Mutating a nanobody against a DAGKc domain-containing protein

The target is a DAGKc domain-containing protein from Alphaproteobacteria.

Target sequence: MIAPSVLDEILVFVNAQGGSADVVPKLREQWASIHFTHCFEDELCLEKPVREGDTANVYVVDGSEHCMKITSDPDFATGVLIAELSE

Starting nanobody, numbered sequentially like the target: QVQLVESGGSLVQPGGSLRLSCAASGRTSAVFVMGWFRQAPGKEREFVAAILWIFDTENYADSAKGRFTLSRDNTKNTVYLQMNSLKPDDTAVYYCAAGRLNIDDRDPEDYAYWGQGTQVTVSS

Predicted structure:
């Protein structure tokens, strides 16, 4: 579960720091209980982000024991995916 | 495009150990899970172990639990499978596989990228 206010804070942080892979270690320092990773937006297909930013979109990921899925519901998510936008 | 290269397969005696490696190259940002599968002659390809990138979580088949350990090198897109207490039943070609999101890590049909395989033989 990731609170909407935490997603807002993550978006602000990512907008300030930039959406490159370098942001992931910084995010992990700020929110140690959240699993962060990075990809490029064009590697995702037909998915809606929970937050849209200046240089990256934010997705949440629901990880069951053997399955890993992007979800639109942060109540079931423990992972955050930072998807870098290309210009 | 992601390329996977396995290494480390060998002939060992029962009770022995091997360490397999799988190096990923190409557009590796598309990889969210890496797994190991194996196939013995005349049998179906079966799940051995997988690591889920986002959650840093390792899943193992029942036959591997307690004997095999996954690890990864965070600076190189490489995973390792440490295999201890090997048995003749572990003899197979071991394949590295890589997948995207929205998959079941046990299902070989869900993995988009595959290596060529490395032979492990445990001879009594």
């Amino acid at each position: 579960m990731i609170a909407p206010s935490v997603l807002d804070e993550i978006l602000v942080f990512v907008n300030a720091q930039g959406g490159s892979a370098d942001v992931v270690p910084k995010l992990r320092e700020q929110w140690a209980s959240i699993h962060f990773t990075h990809c490029f937006e064009d590697e995702l297909c037909l998915e809606k982000p929970v937050r849209e930013g200046d240089t990256a979109n934010v997705y949440v990921v629901d990880g069951s024991e053997h399955c890993m899925k992007i979800t639109s519901d942060p109540d079931f998510a423990t992972g955050v995916l930072i998807a870098e936008l290309s210009e | 495009q992601v390329q996977l290269v396995e290494s480390g397969g060998s002939l060992v005696q029962p009770g022995g150990s091997l360490r397999l490696s799988c190096a990923a190259s190409g557009r590796t940002s598309a990889v969210f899970v890496m797994g190991w599968f194996r196939q013995a002659p005349g049998k179906e390809r079966e799940f051995v172990a997988a690591i889920l990138w986002i959650f840093d979580t390792e899943n193992y088949a029942d036959s591997a639990k307690g004997r095999f350990t996954l690890s990864r090198d965070n600076t190189k897109n490489t995973v390792y499978l440490q295999m201890n207490s090997l048995k003749p039943d572990d003899t197979a070609v071991y394949y590295c596989a890589a997948g995207r999101l929205n998959i079941d890590d046990r299902d070989p049909e869900d993995y988009a990228y595959w290596g060529q395989g490395t032979q492990v033989t445990v001879s009594s």

All structures and binding outcomes here are computed predictions, with no experiment behind them.

The first design makes two mutations in the starting binder, F55V in CDR2 and R106K in CDR3. F55 rests against target residues including H35, V61 and M68, and R106 against the target's H66. The binder bearing both is predicted to underperform the running best, here the starting sequence. No reliable bound structure emerges. Valine may be too small to replace the ring, but the lysine could also contribute.

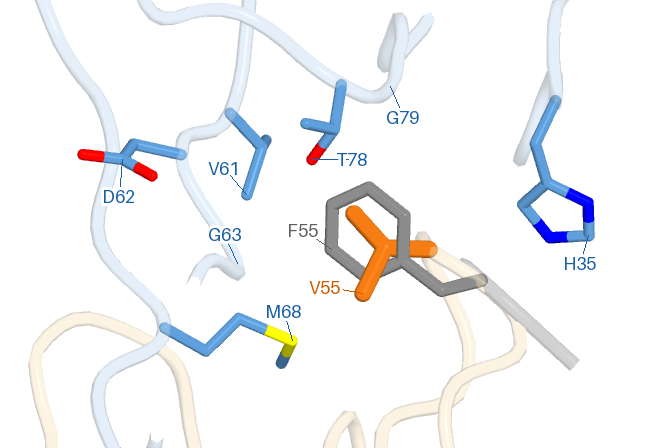
F55V near target H35, V61 and M68, with the old side chain gray, the new one orange and target residues blue. Each close-up shows one of several predicted models, with close polar atoms joined by dashes; a bond that most other predictions lack is treated as absent in the text.

L52I alters a CDR2 leucine that lies against the target's M68. With this variant, binding is expected to stay about level with the running best. Isoleucine keeps that contact, and binder I54 now touches target H35. The two hydrophobic isomers seem interchangeable here, and L52 stays.

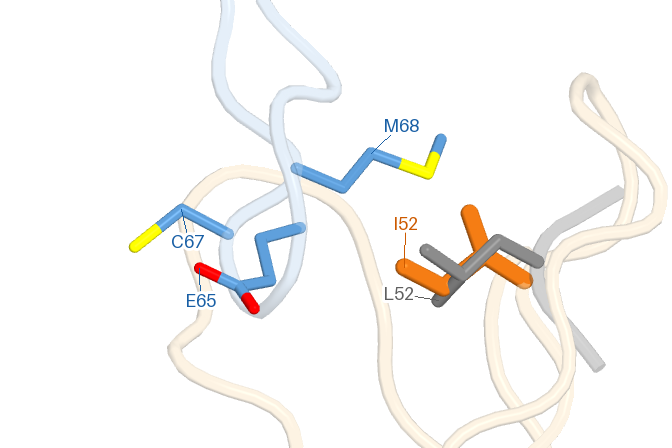
L52I beside target E65, C67 and M68.

W53L replaces a CDR2 tryptophan that has no consistent contact with the target. Against the running best, the computed outcome is positive for binding. L53 only grazes target M68, but binder L52 gains target H66 and C67, while binder F32 and D104 lose contacts. Removing the bulky ring may let the loop settle differently. W53L is carried forward.

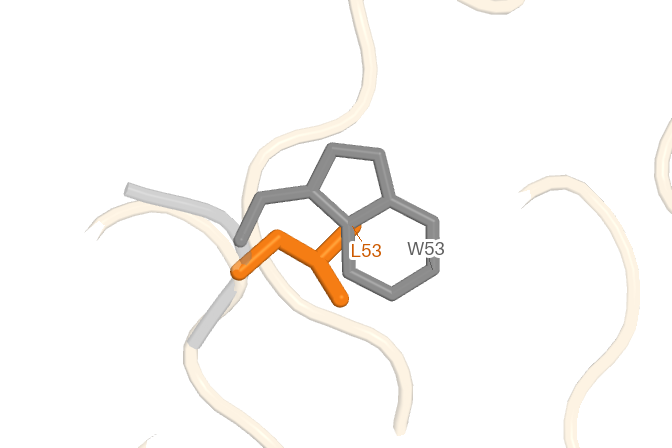
W53L, with no target residue near enough to be drawn.

In CDR3, L101I changes a leucine that touches the target's M68 and I70. Were the binder to take it on, the predicted result would be improved binding. Isoleucine touches the same residues, binder D104 regains target C67, and L52 gives up its recent gains. Branching nearer the backbone may suit the extended shape of CDR3 along this target strand. L101I joins the running best.

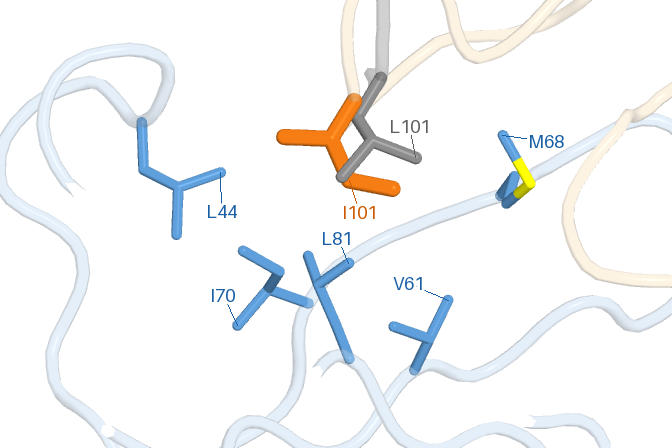
L101I among target V61, M68, I70 and L81.

R27Q and S29G both fall in CDR1. R27 forms salt bridges with the target's D42 and E43, while S29 hydrogen-bonds to E43 and touches F40. Compared with the running best, this variant is predicted to bind more weakly. Q27 has no lasting contact, and G29 merely brushes target C39 and E43. Losing both a positive charge and a hydroxyl beside an acidic helix is the likely cost, and the pair is dropped.

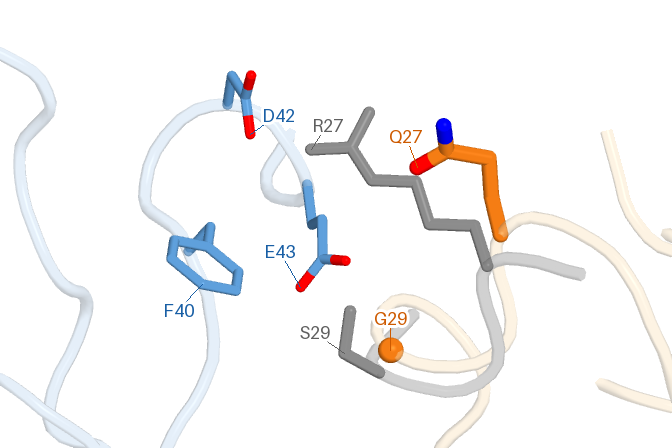
R27Q and S29G near target F40, D42 and E43.

N102Y changes a CDR3 asparagine that hydrogen-bonds to the target's E47 and to the backbone of M68 and I70. The modelled consequence is weakened binding. Tyrosine keeps the bonds to E47 and I70 and adds packing, including against target K69, but the backbone bond to M68 disappears. That pairing of backbones may matter more than extra surface, so N102 stays.

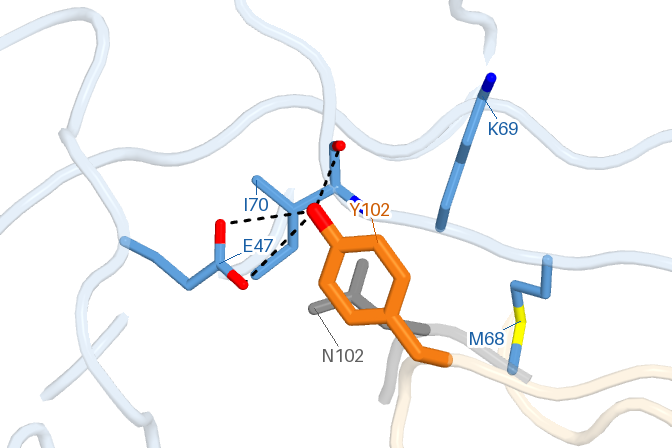
N102Y beside target E47, M68, K69 and I70.

Next comes I103W, at a CDR3 residue whose backbone hydrogen-bonds to that of target M68. The binder bearing it is predicted to fall far short of the running best. The complex cannot be modelled with confidence, so there are no contacts to explain the loss. Possibly the large indole disturbs the loop. I103 is retained.

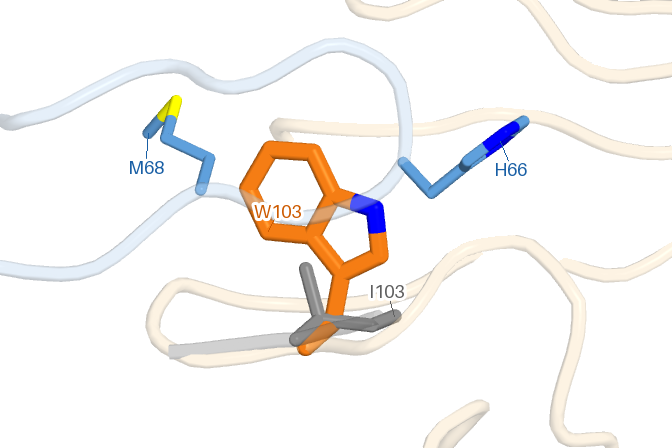
I103W near target H66 and M68.

D105R reverses the charge of a CDR3 residue that packs against the target's H66 and bonds to both its backbone and side chain. Binding is expected to decrease relative to the running best. Arginine keeps the backbone bond and reaches the backbone of target E65, but loses the side-chain bond, and binder N59 slips off H66. A short, acidic residue may suit this histidine better, and D105 stays.

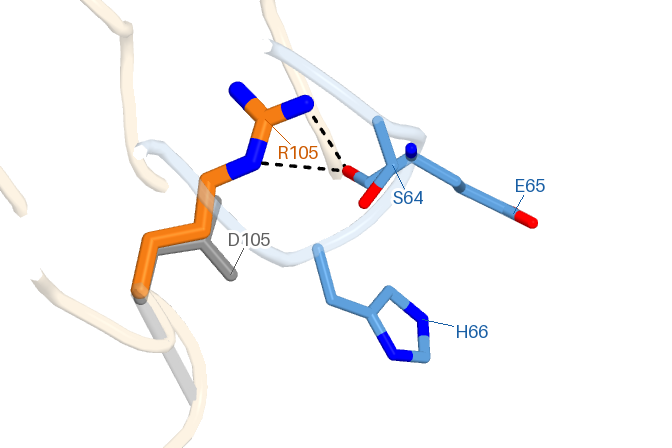
D105R beside target S64, E65 and H66.

L52W and I54Y put aromatic rings into CDR2, where L52 touches target M68 and I54 touches T37, V61 and M68. Against the running best, the computed outcome is strongly negative for binding. No dependable pose is found. Crowding around M68 is plausible, though either ring could be responsible, and neither is kept.

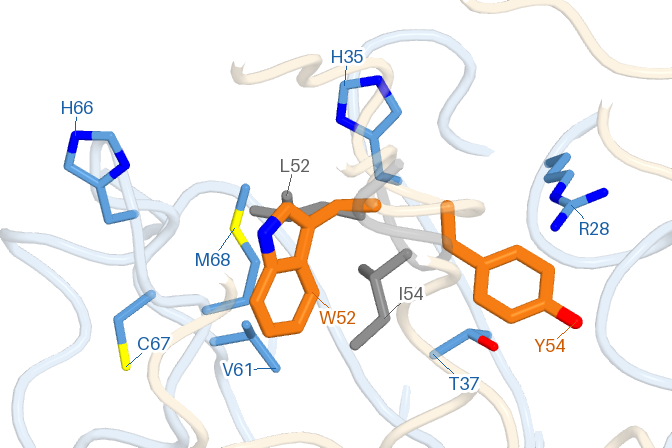
L52W and I54Y near target T37, V61, H66 and M68.

I54M changes the same isoleucine alone, at its site on the target's T37, V61 and M68. Were the binder to adopt it, the predicted result would be better binding. Methionine keeps these contacts and extends to target H35, F36, G79 and V80. Its flexible, unbranched chain probably follows this largely hydrophobic sheet surface more closely. I54M is carried forward.

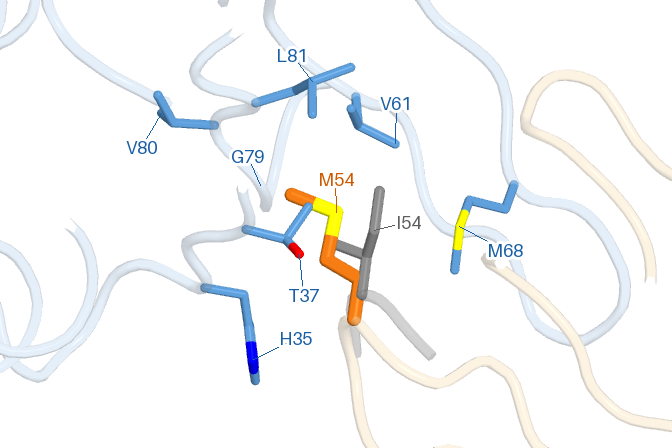
I54M against target H35, T37, V61, M68 and G79.

L52K and N59G come together in CDR2. L52 touches target M68, while N59 rests on target H66 and hydrogen-bonds to the backbone of E65. The variant is predicted to bind more tightly than the running best. G59 loses its hold, but K52 still touches M68 and bonds to the backbone of target G63, E65 and C67. Binder V33 and I101 gain contacts, while M54 and D104 shed some. Lysine's amine plausibly suits the loop's carbonyl oxygens, although neither mutation is tested alone. Both are kept.

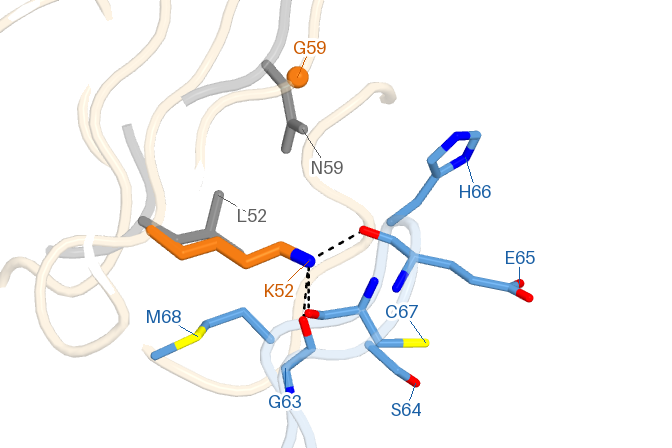
L52K and N59G beside the target stretch from G63 to M68.

The next design pairs M54Y with I103Q. M54 lies across the target's sheet, its backbone now bonded to H35, and I103 pairs with the backbone of target M68. The modelled consequence is greatly weakened binding, and the pair is discarded. The binder has no credible placement. This also happened with the earlier tyrosine at 54, which suggests a poor fit, but each came with a second mutation.

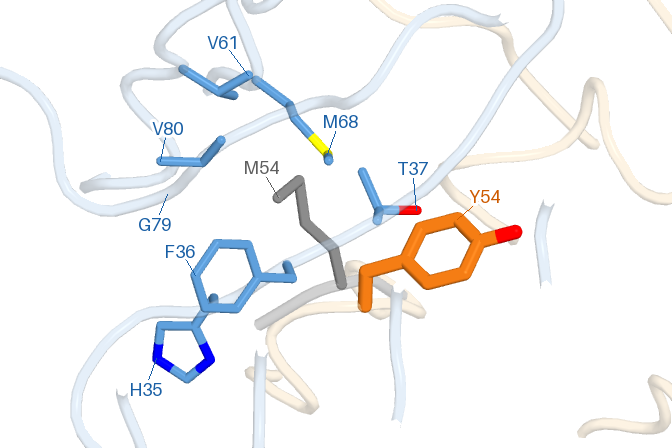
M54Y near target H35, T37, V61 and M68.

I101L restores the original leucine where isoleucine now touches the target's M68, K69 and I70. The binder bearing it is predicted to underperform the running best. Leucine holds M68 and I70 but loses K69. Isoleucine is thus favored in two different backgrounds, probably for its shape, and it stays.

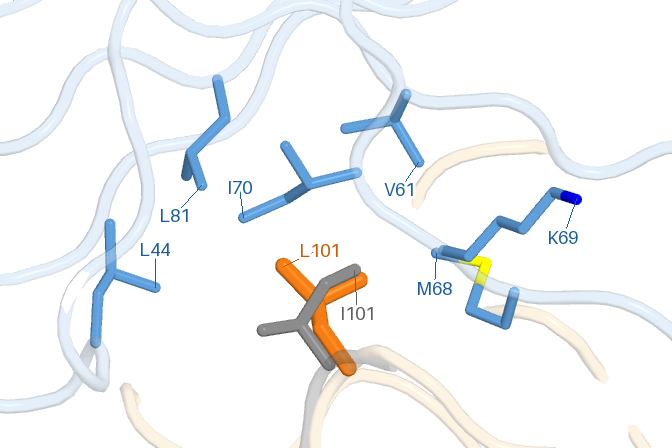
I101L among target M68, K69 and I70.

F55L and I101T shrink two hydrophobic side chains. F55 covers target H35, V61, G63, M68 and G79, and I101 spans M68 to I70. Binding is expected to drop far below the running best. L55 picks up target T78 but loses H35, V61 and G79, T101 keeps only I70, and binder M54 loses its bond to H35. Thinner packing at both sites is the likely cause, and neither mutation is kept.

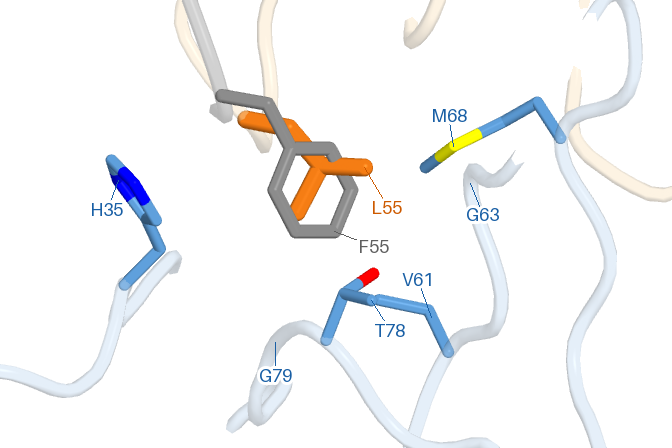
F55L near target H35, V61, M68 and T78.

K52Y and M54I replace the lysine bonded to the backbone of target G63, E65 and C67 and the methionine lying on the sheet. Against the running best, the computed outcome is sharply negative for binding. Y52 bonds to the backbone of target H66 and C67 but loses G63 and E65. I54 packs much as methionine does, without the bond to H35. Tyrosine probably cannot stand in for the amine, and isoleucine has already fared worse than methionine. The running best stands.

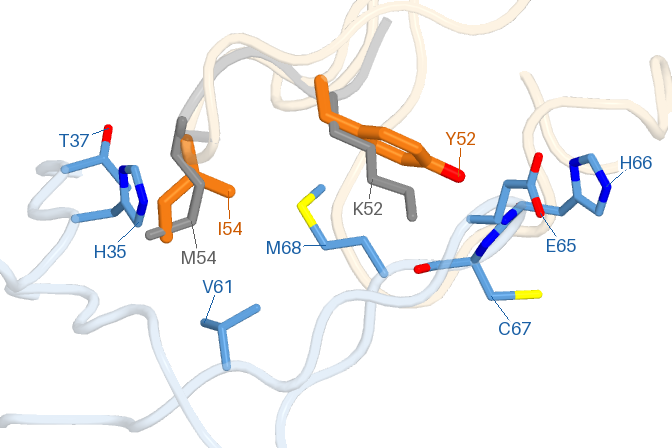
K52Y and M54I near target H35, V61, E65, C67 and M68.

F55H and D105W change the phenylalanine on the target's sheet and the aspartate against target H66. The variant is predicted to bind more weakly than the running best. H55 hydrogen-bonds to target T78 but leaves V61, G63 and G79, while W105 preserves the contacts with H66. New polar bonds may not repay the lost packing, though the tryptophan could share the blame. Both mutations are set aside.

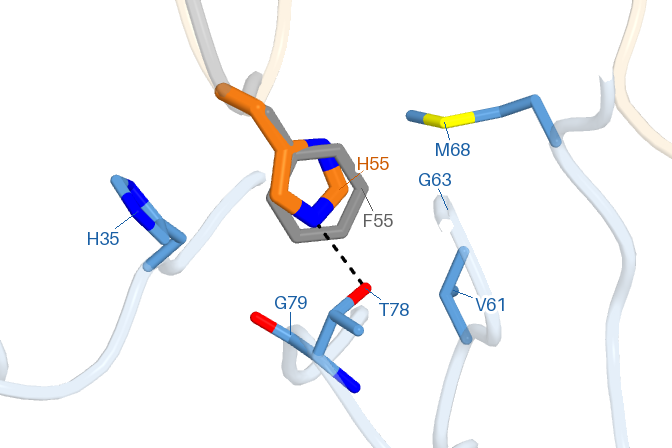
F55H near target H35, V61, T78 and G79.

The best design overall carries L52K, W53L, I54M, N59G and L101I. It has a confidently modelled interface and is predicted to bind far better than the start.

Final sequence: QVQLVESGGSLVQPGGSLRLSCAASGRTSAVFVMGWFRQAPGKEREFVAAIKLMFDTEGYADSAKGRFTLSRDNTKNTVYLQMNSLKPDDTAVYYCAAGRINIDDRDPEDYAYWGQGTQVTVSS

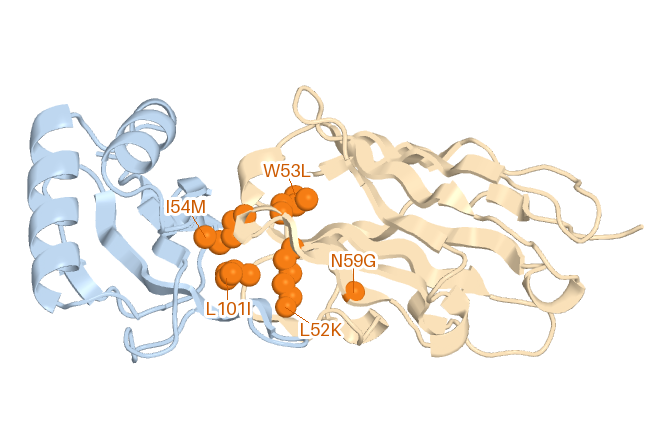
The final complex, with the target pale blue, the binder pale orange and side chains that differ from the start as orange spheres.

The predictions favor a binder that surrounds the target's M68 and the neighboring sheet with well-fitted hydrophobic side chains: methionine at 54, isoleucine at 101 and, on evidence from paired mutations only, phenylalanine at 55. Binder F32 and V33 also lie on this patch but are untested. Leucine is preferred to tryptophan at 53.

Around that core, the predictions favor polar anchors. Binder K52, introduced alongside G59, meets the backbone of the target's G63 to C67 stretch. N102, I103 and D105 pair with the backbone at M68 and H66, and R27 and S29 engage the acidic helix at D42 and E43. The models argue against stripping those CDR1 side chains, reversing the charge at 105, or placing large aromatics at 102 or 103. With less certainty, they also disfavor rings at 52 and 54 and smaller or more polar residues at 55 and 101.